# Shaping a minibinder against a Flavobacteriales acetyltransferase

We start with a helical minibinder of 89 residues, modelled against an acetyltransferase from Flavobacteriales, or possibly one domain of it.

The target: MKLQFKLHRGAYVYSSLNTNLFSEDEILFSFKEKEGNTFLVLEAIAKNYNVSYNQLWALISVENITSLSATGITAHISGVLSQENIPCNMIAAFHHDYLLVPLESAEKAMSVLSK

The starting design: NILRNLPSILIEPGDKSLEEILEEAEEAKEAAKEEGVTDPEAIEQLDKMIEAVEKGDYDAAIVALLRFYRAAGYPREYPLDILLGSASQ

The predicted pose of the binder on its target:
């Protein structure tokens, strides 16, 4: 399997809020949980709303268009990054897969994934 | 298109000076006016974006630019350029 990765500019943060503070066009990803709604937004946007966060993330896209039913992609990516002790948060969207890695690990993650 | 390029400059200025970034922001404001943007909220957000750049507060400038796109009714591709940070590759 030959995957192509793209590192996006910017720093992203996760937050958990009981009430949505963001406009729809400010939210990259959201997920409803019992404890609150998860929101993934640019750090700039979180700062604008004084929303707390404790970790900066980099966004990497898998440029290959993959089936939602495909197998092995998540295991491959997470396995490669795990060998380098790089945390990875996978997001499976309709057209592409995306992953979040710690911002300070972005360059290393891209290097490891591109091998 | 200066309006499509400004977000990447604000997100990762690199070694551009504040003066260079402000010039780009002013050009973007003029381009919006030439495209016929007259909505008062949109104009207010452009002015806020310029003010933020003048202060070197690029985070505030990014938010103002997002609000400008919304108020002026730009296609979804414009805010997405901000959210996805104009890919580096």
């Amino acid at each position: 399997m030959k995957l192509q990765f793209k590192l996006h500019r910017g720093a992203y943060v996760y937050s958990s809020l009981n009430t949505n503070l963001f406009s729809e066009d400010e939210i990259l990803f959201s997920f409803k949980e019992k404890e609150g709604n998860t929101f993934l937004v640019l750090e700039a946007i979180a700062k604008n709303y004084n929303v707390s966060y404790n970790q900066l993330w980099a966004l990497i896209s898998v440029e290959n268009i993959t089936s939602l039913s495909a197998t092995g992609i998540t295991a491959h990516i997470s396995g490669v990054l795990s060998q380098e002790n790089i945390p990875c948060n996978m997001i499976a969207a309709f057209h592409h897969d995306y992953l979040l890695v710690p911002l300070e690990s972005a360059e290393k993650a891209m290097s490891v994934l591109s091998k | 298109n200066i309006l499509r390029n400004l977000p990447s400059i604000l997100i990762e200025p690199g070694d551009k000076s504040l003066e260079e970034i402000l010039e780009e922001a002013e050009e973007a404001k003029e381009a919006a006016k030439e495209e016929g943007v007259t909505d008062p909220e949109a104009i207010e957000q452009l002015d806020k974006m310029i003010e933020a750049v003048e202060k070197g507060d690029y985070d505030a400038a990014i938010v103002a630019l997002l609000r400008f796109y919304r108020a002026a009714g730009y296609p979804r591709e414009y805010p997405l350029d901000i959210l996805l940070g104009s890919a580096s590759q």

Nothing here is measured: the structures, and the effect of each sequence change, come from computational predictions.

The binder sits on the target in three places. Its I11, at the end of helix 1, and E12 lie against the target's R9, with E12 making a salt bridge. Along helix 4, D59 touches the target's A44 and pairs with K47, V63 meets I45 and N48, L66 meets I45, and R70 reaches S23 and D25. Near the binder's C-terminus, L83 rests on the target's E26 and makes a backbone hydrogen bond to Y12, while L84 lies on H8 and makes a backbone hydrogen bond to it.

Each round makes replacements in the binder and compares the result with the parent sequence, the best design so far.

## 1. I11V/I21V/L84F

We begin with I11V/I21V/L84F, which is predicted to leave the stability of the complex about unchanged. V11 only grazes the target's R9, and position 21 stays outside the interface. F84 keeps its hold on the target's H8 and adds L28, L59 and Y98. Gains and losses may cancel, but we cannot separate them. The parent sequence stays.

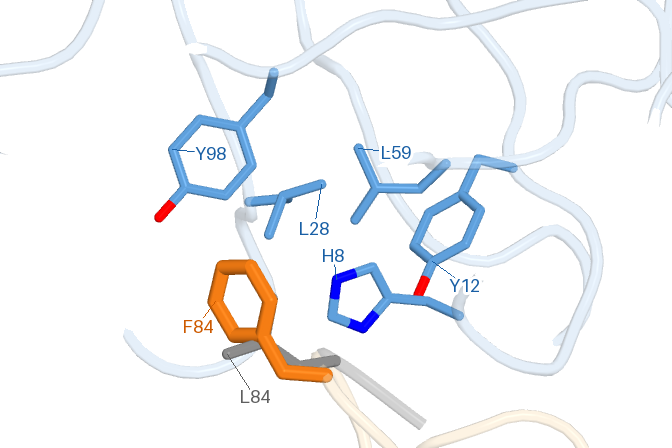
L84F, with the old side chain in gray, the new one in orange, and target residues H8, Y12, L28, L59 and Y98 in blue. The close-ups each come from a single predicted structure, whose polar contacts are dashed; the discussion ignores those that don't recur across predictions.

## 2. V63H

V63H is predicted to destabilize the complex. The histidine hydrogen-bonds to the target's E26 and Y49 and still touches N48, but it loses I45. Those polar bonds probably fail to repay the loss of a snug hydrophobic contact, so we keep valine.

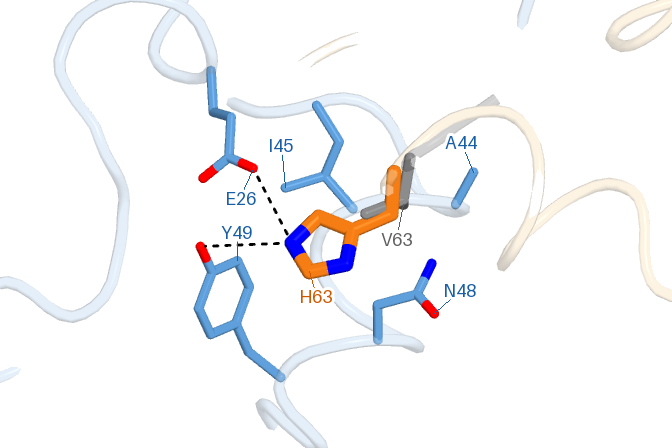
V63H beside target residues E26, A44, I45, N48 and Y49.

## 3. E12K/V63L

With E12K/V63L, the prediction is a less stable complex. Lysine puts a positive charge near the target's R9, and the salt bridge goes. L63 keeps the target's N48 but, like histidine, misses I45. Either change could be responsible, and neither is kept.

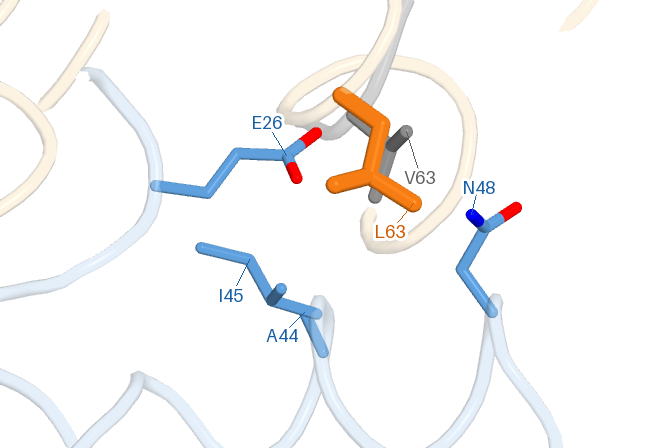
V63L with target residues E26, A44, I45 and N48.

## 4. E12W

E12W has essentially no predicted effect on stability. The salt bridge to the target's R9 disappears, and the broad indole ring lies against R9 and G10 instead. Packing can apparently substitute for charge pairing here, though without a gain, so E12 remains.

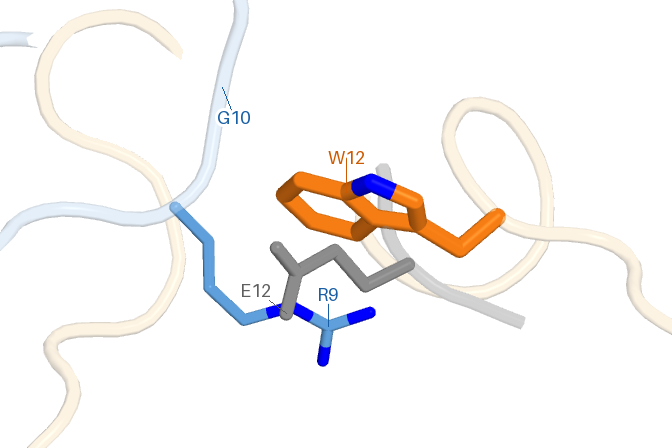
E12W next to the target's R9 and G10.

## 5. E12Q/D59L/R70H

The combination E12Q/D59L/R70H is predicted to destabilize the complex severely. Salt bridges to the target's R9, K47 and D25 all go, although H70 still hydrogen-bonds to D25 and the binder's R67 picks up E26. Removing so much charge pairing is a plausible cause, but we cannot apportion the blame. We discard the variant.

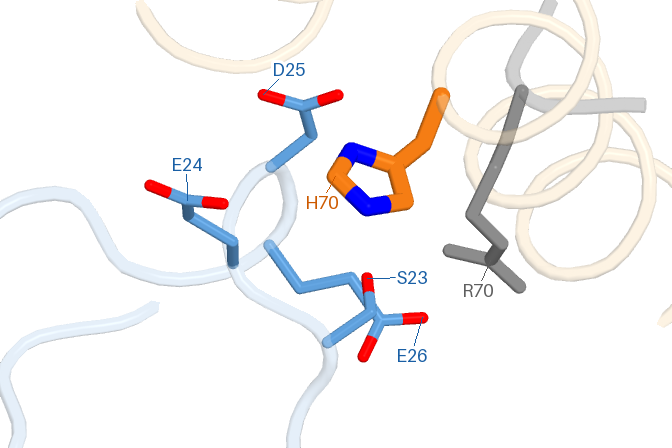
R70H and the target's S23, E24, D25 and E26.

## 6. G85Q

For G85Q, predicted stability hardly moves. Glycine only brushes the target's R9 and Y12, whereas glutamine settles against R9. There seems to be room for a side chain but little reward for this one, and glycine stays.

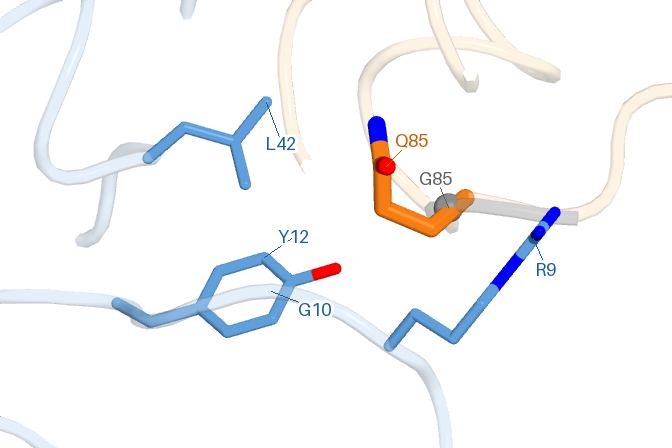
G85Q among target residues R9, G10, Y12 and L42.

## 7. L83Y/L84Q

L83Y/L84Q is predicted to cause a large loss of stability. The variant has no reliable placement on the target, so we cannot read its contacts. Enlarging one leucine while making its neighbour polar may disrupt a hydrophobic anchor. Both leucines stay.

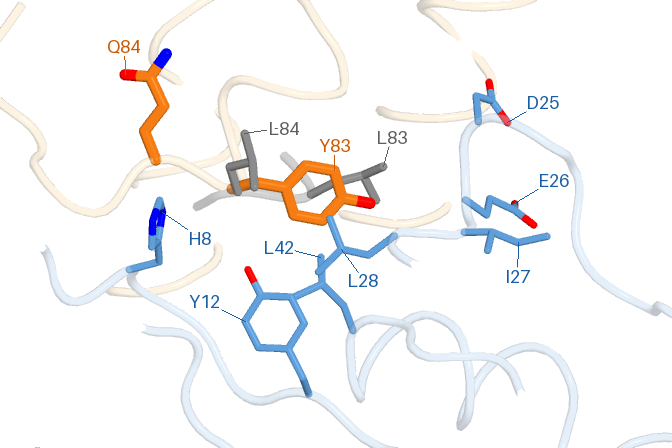
L83Y/L84Q laid onto the parent sequence's pose, with target residues H8, Y12, D25, E26, I27, L28 and L42.

## 8. L83F

On its own, L83F is predicted to destabilize the complex. The ring keeps the leucine's contacts and adds the target's D25, L28, L42 and I45, while the binder's E12 loses its salt bridge to R9. Perhaps the ring is too bulky and shifts the binder. More contact need not mean a better fit, and we reject it.

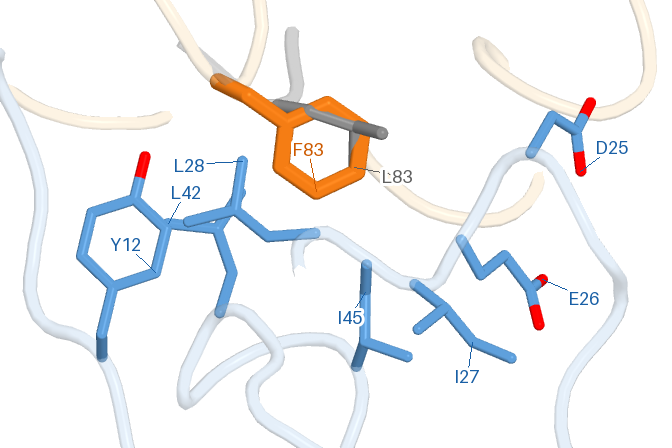
L83F surrounded by the target's Y12, D25, E26, I27, L28, L42 and I45.

## 9. I21V/E54D/L83N

A sharp destabilization is predicted for I21V/E54D/L83N. Binder positions 21 and 54 make no lasting contact with the target. N83 hydrogen-bonds to the backbone of the target's D25 but no longer rests on E26. A polar amide in this partly hydrophobic site is the likeliest culprit, though the other replacements could affect the fold. None is retained.

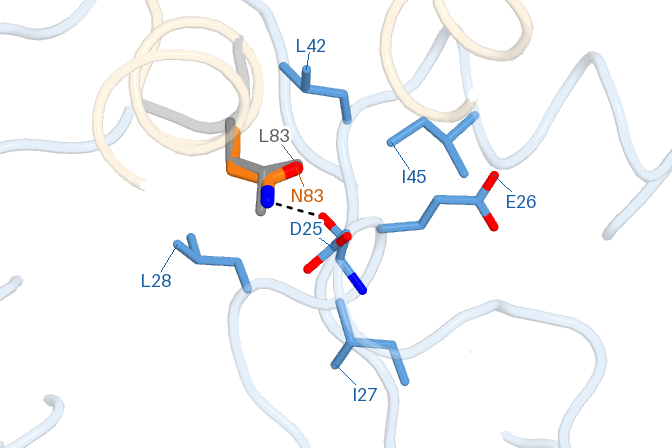
L83N with target residues D25, E26, I27, L28, L42 and I45.

## 10. L83Y

L83Y alone is predicted to make the complex less stable. Tyrosine spreads over the target's Y12, E26, L28, L42 and I45 and hydrogen-bonds to the backbone of D25 and E26. Yet the binder's E12 loses R9, echoing round 8 and suggesting that aromatic rings crowd this site. The loss is smaller than in round 7, so L84Q probably added to it there. The parent sequence stands.

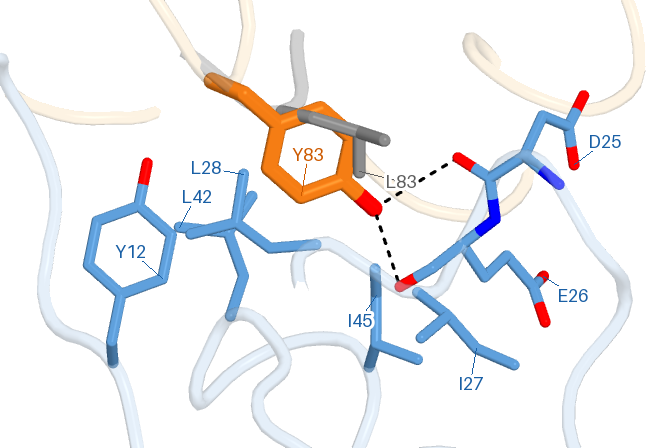
L83Y amid the target's Y12, D25, E26, I27, L28, L42 and I45.

## 11. I11M/L83V

I11M/L83V is predicted to stabilize the complex. The flexible methionine keeps the target's R9 and extends to L42. V83 preserves the leucine's contacts and adds the target's L28, which the binder's L84 now touches too. The binder's L66 moves from I45 to E26, and its R67 pairs with E26. A smaller residue at 83 may let the surfaces settle together, but the credit belongs to the pair. This becomes the parent sequence.

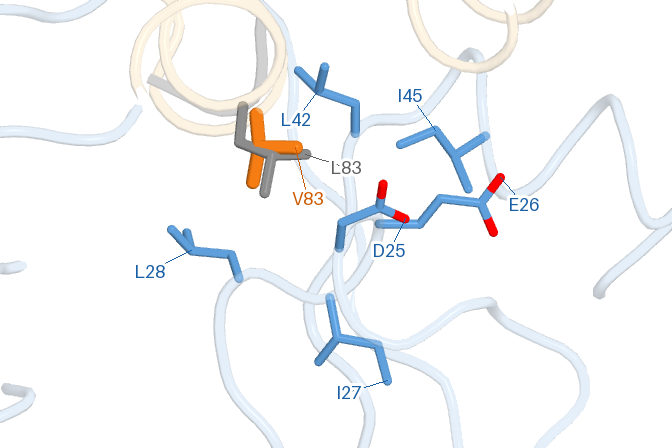
L83V near target residues D25, E26, I27, L28, L42 and I45.

## 12. I2P/S8G/L66M

With I2P/S8G/L66M, the complex is predicted to gain stability. Binder position 2 is off the interface, and G8 largely gives up serine's contact with the target's R9. M66 spans the target's D25, E26 and I45, where leucine met only E26, and the binder's P79 comes onto D25. Methionine's reach may outweigh the bonds the binder's R67 loses to E26 and Y49, although it is not tested alone. We carry all three forward.

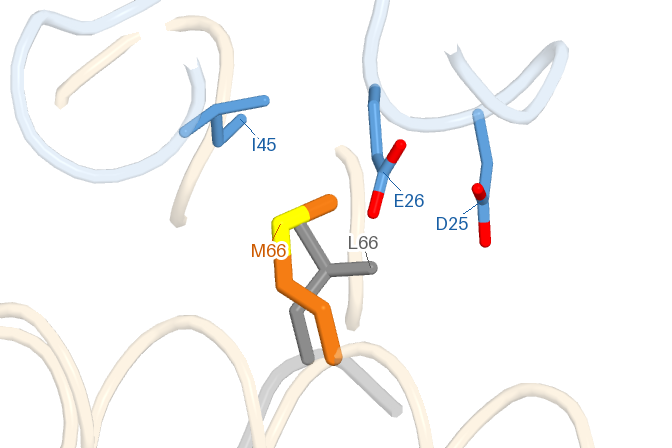
L66M against the target's D25, E26 and I45.

## 13. S86D

The single replacement S86D is predicted to stabilize the complex. Serine only skims the target's R9. Aspartate lies against the target's K6, forms a salt bridge with it, and makes a backbone hydrogen bond to R9. A negative charge suits this basic patch and probably helps fasten the binder's tail. D86 joins the parent sequence.

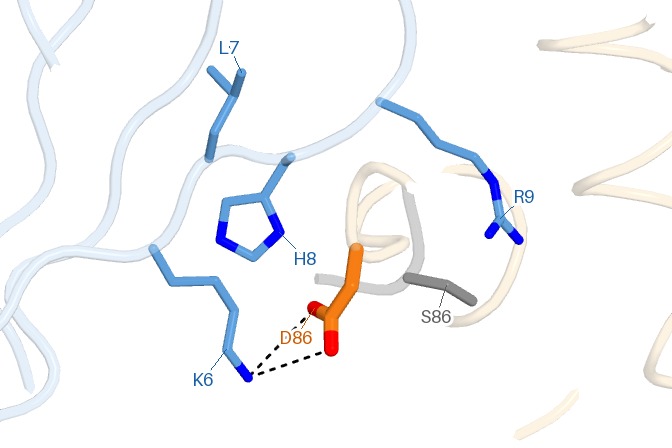
S86D alongside target residues K6, L7, H8 and R9.

## 14. P7R/D59F

P7R/D59F is predicted to destabilize the complex greatly. The binder's R7 makes no lasting contact, where proline grazed the target's R9. F59 covers the target's E43, A44 and K47 but cannot make the salt bridge. As in round 5, losing that bridge accompanies a large drop, though both variants carry other replacements. We keep P7 and D59.

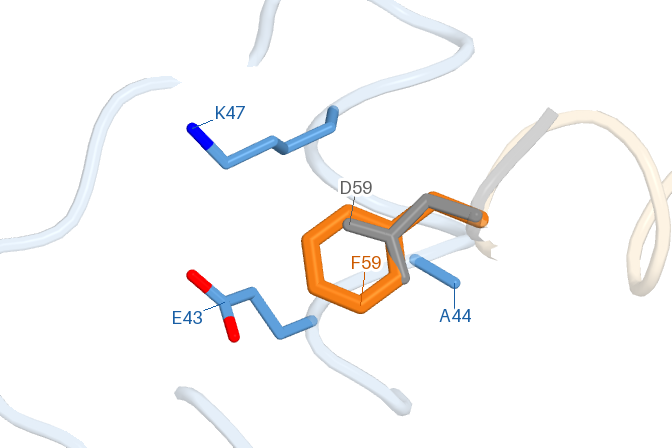
D59F with the target's E43, A44 and K47.

## 15. L84F

L84F, now by itself, brings a steep predicted fall in stability. As in round 1, the ring reaches beyond the target's H8 to L28, L59 and Y98, but here the binder's M11 loses L42. The contacts do not readily explain so large a drop. A replacement tolerated in one setting can be costly in another, and leucine stays.

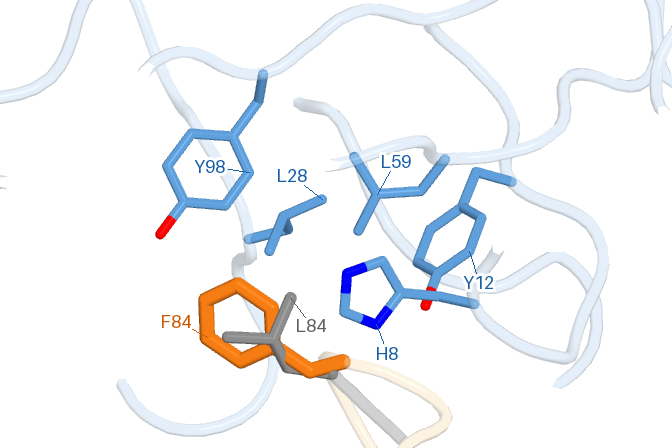
L84F among target residues H8, Y12, L28, L59 and Y98.

## 16. L84A

L84A is predicted to destabilize the complex strongly. Alanine makes a backbone hydrogen bond to the target's H8 but no longer packs against it. With both a larger and a smaller residue faring badly in this parent sequence, leucine's size appears well matched, and we retain it.

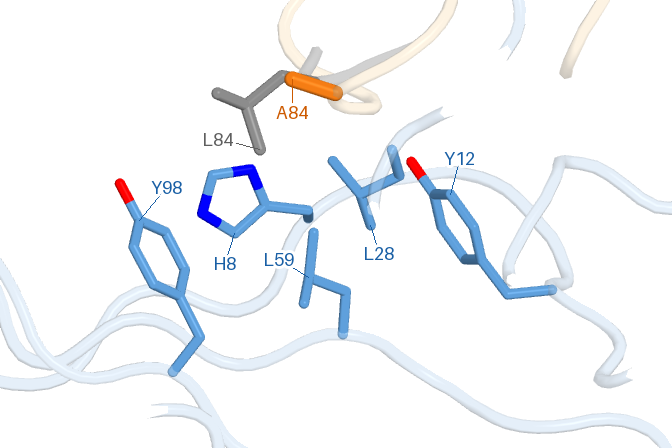
L84A with the target's H8, Y12, L28, L59 and Y98.

## 17. R67F/D81E/V83I

The predicted stability of R67F/D81E/V83I is about level with that of the parent sequence. F67, like the arginine, has only glancing contacts. E81 adds a salt bridge to the target's R9, while I83 keeps the backbone bond to Y12 but loses E26. These effects may offset each other, and we adopt none.

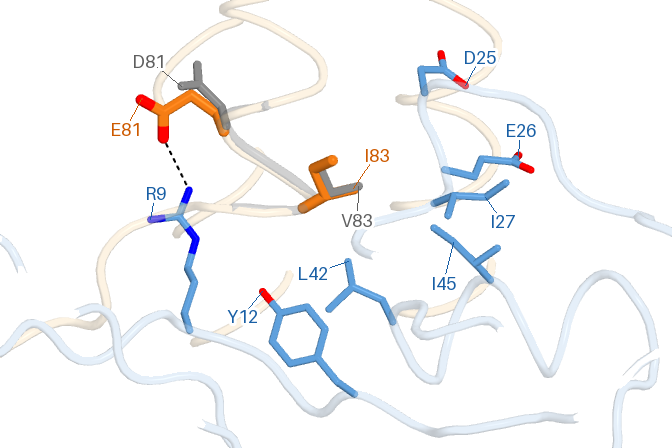
V83I and D81E with target residues R9, Y12, D25, E26, I27, L42 and I45.

## 18. M66E

M66E is predicted to destabilize the complex heavily, and no dependable binding arrangement emerges. Methionine lies against the target's D25 and E26, so glutamate would bring a negative charge up to an acidic patch. Repulsion is the natural inference. Methionine stays.

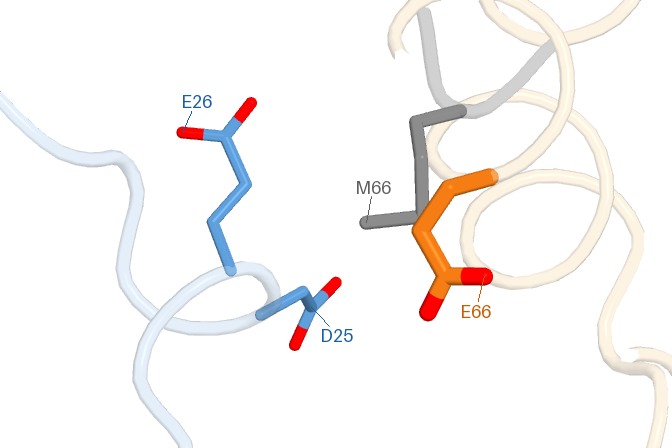
M66E beside the target's D25 and E26.

## 19. M66H

For M66H, the prediction is a destabilized complex, though less so than with glutamate. Histidine still touches the target's D25 and E26 and adds a hydrogen bond to the backbone of D25. Its rigid, polar ring may fit less well than methionine's pliable chain, so we keep M66.

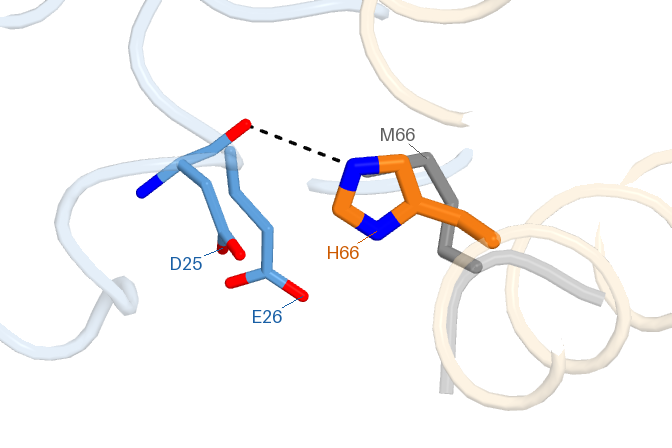
M66H next to target residues D25 and E26.

## What this target wants from a binder

The best design is the one from round 13, carrying I2P/S8G/I11M/L66M/L83V/S86D. It is predicted to form a far more stable complex than the starting design, with a confidently modelled interface.

Its sequence: NPLRNLPGILMEPGDKSLEEILEEAEEAKEAAKEEGVTDPEAIEQLDKMIEAVEKGDYDAAIVALMRFYRAAGYPREYPLDIVLGDASQ

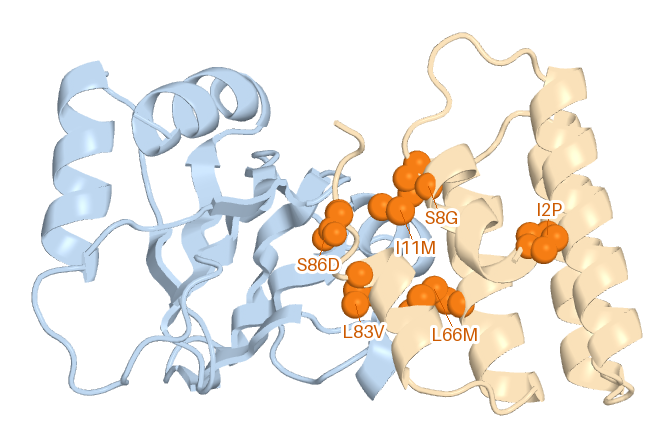
The whole final complex, with the target in pale blue, the binder in pale orange, and side chains that differ from the start as orange spheres.

The predictions favor a binder whose tail follows the target's K6 to R9, with backbone hydrogen bonds from binder positions 85 to 87 and an aspartate at 86 to pair with K6. Just before that, they favor a compact hydrophobic residue such as valine at 83 and leucine at 84. Methionine at binder position 11, introduced together with V83, bridges the target's R9 and L42. Positions 12 and 85 each tolerate a quite different side chain.

On the binder's helix 4, the predictions favor valine at 63 and a flexible, uncharged methionine at 66, against the target's D25 and E26. They also support keeping D59 opposite the target's K47, and R70 opposite D25 and E26, although neither is tested alone.

They argue against aromatic rings at binder position 83, and probably polar residues there too, against resizing L84 in the final design, against histidine at 63 or 66, and against a negative charge at 66. For this target, side chains of the right size and charge are predicted to do more than those that simply touch more of the surface.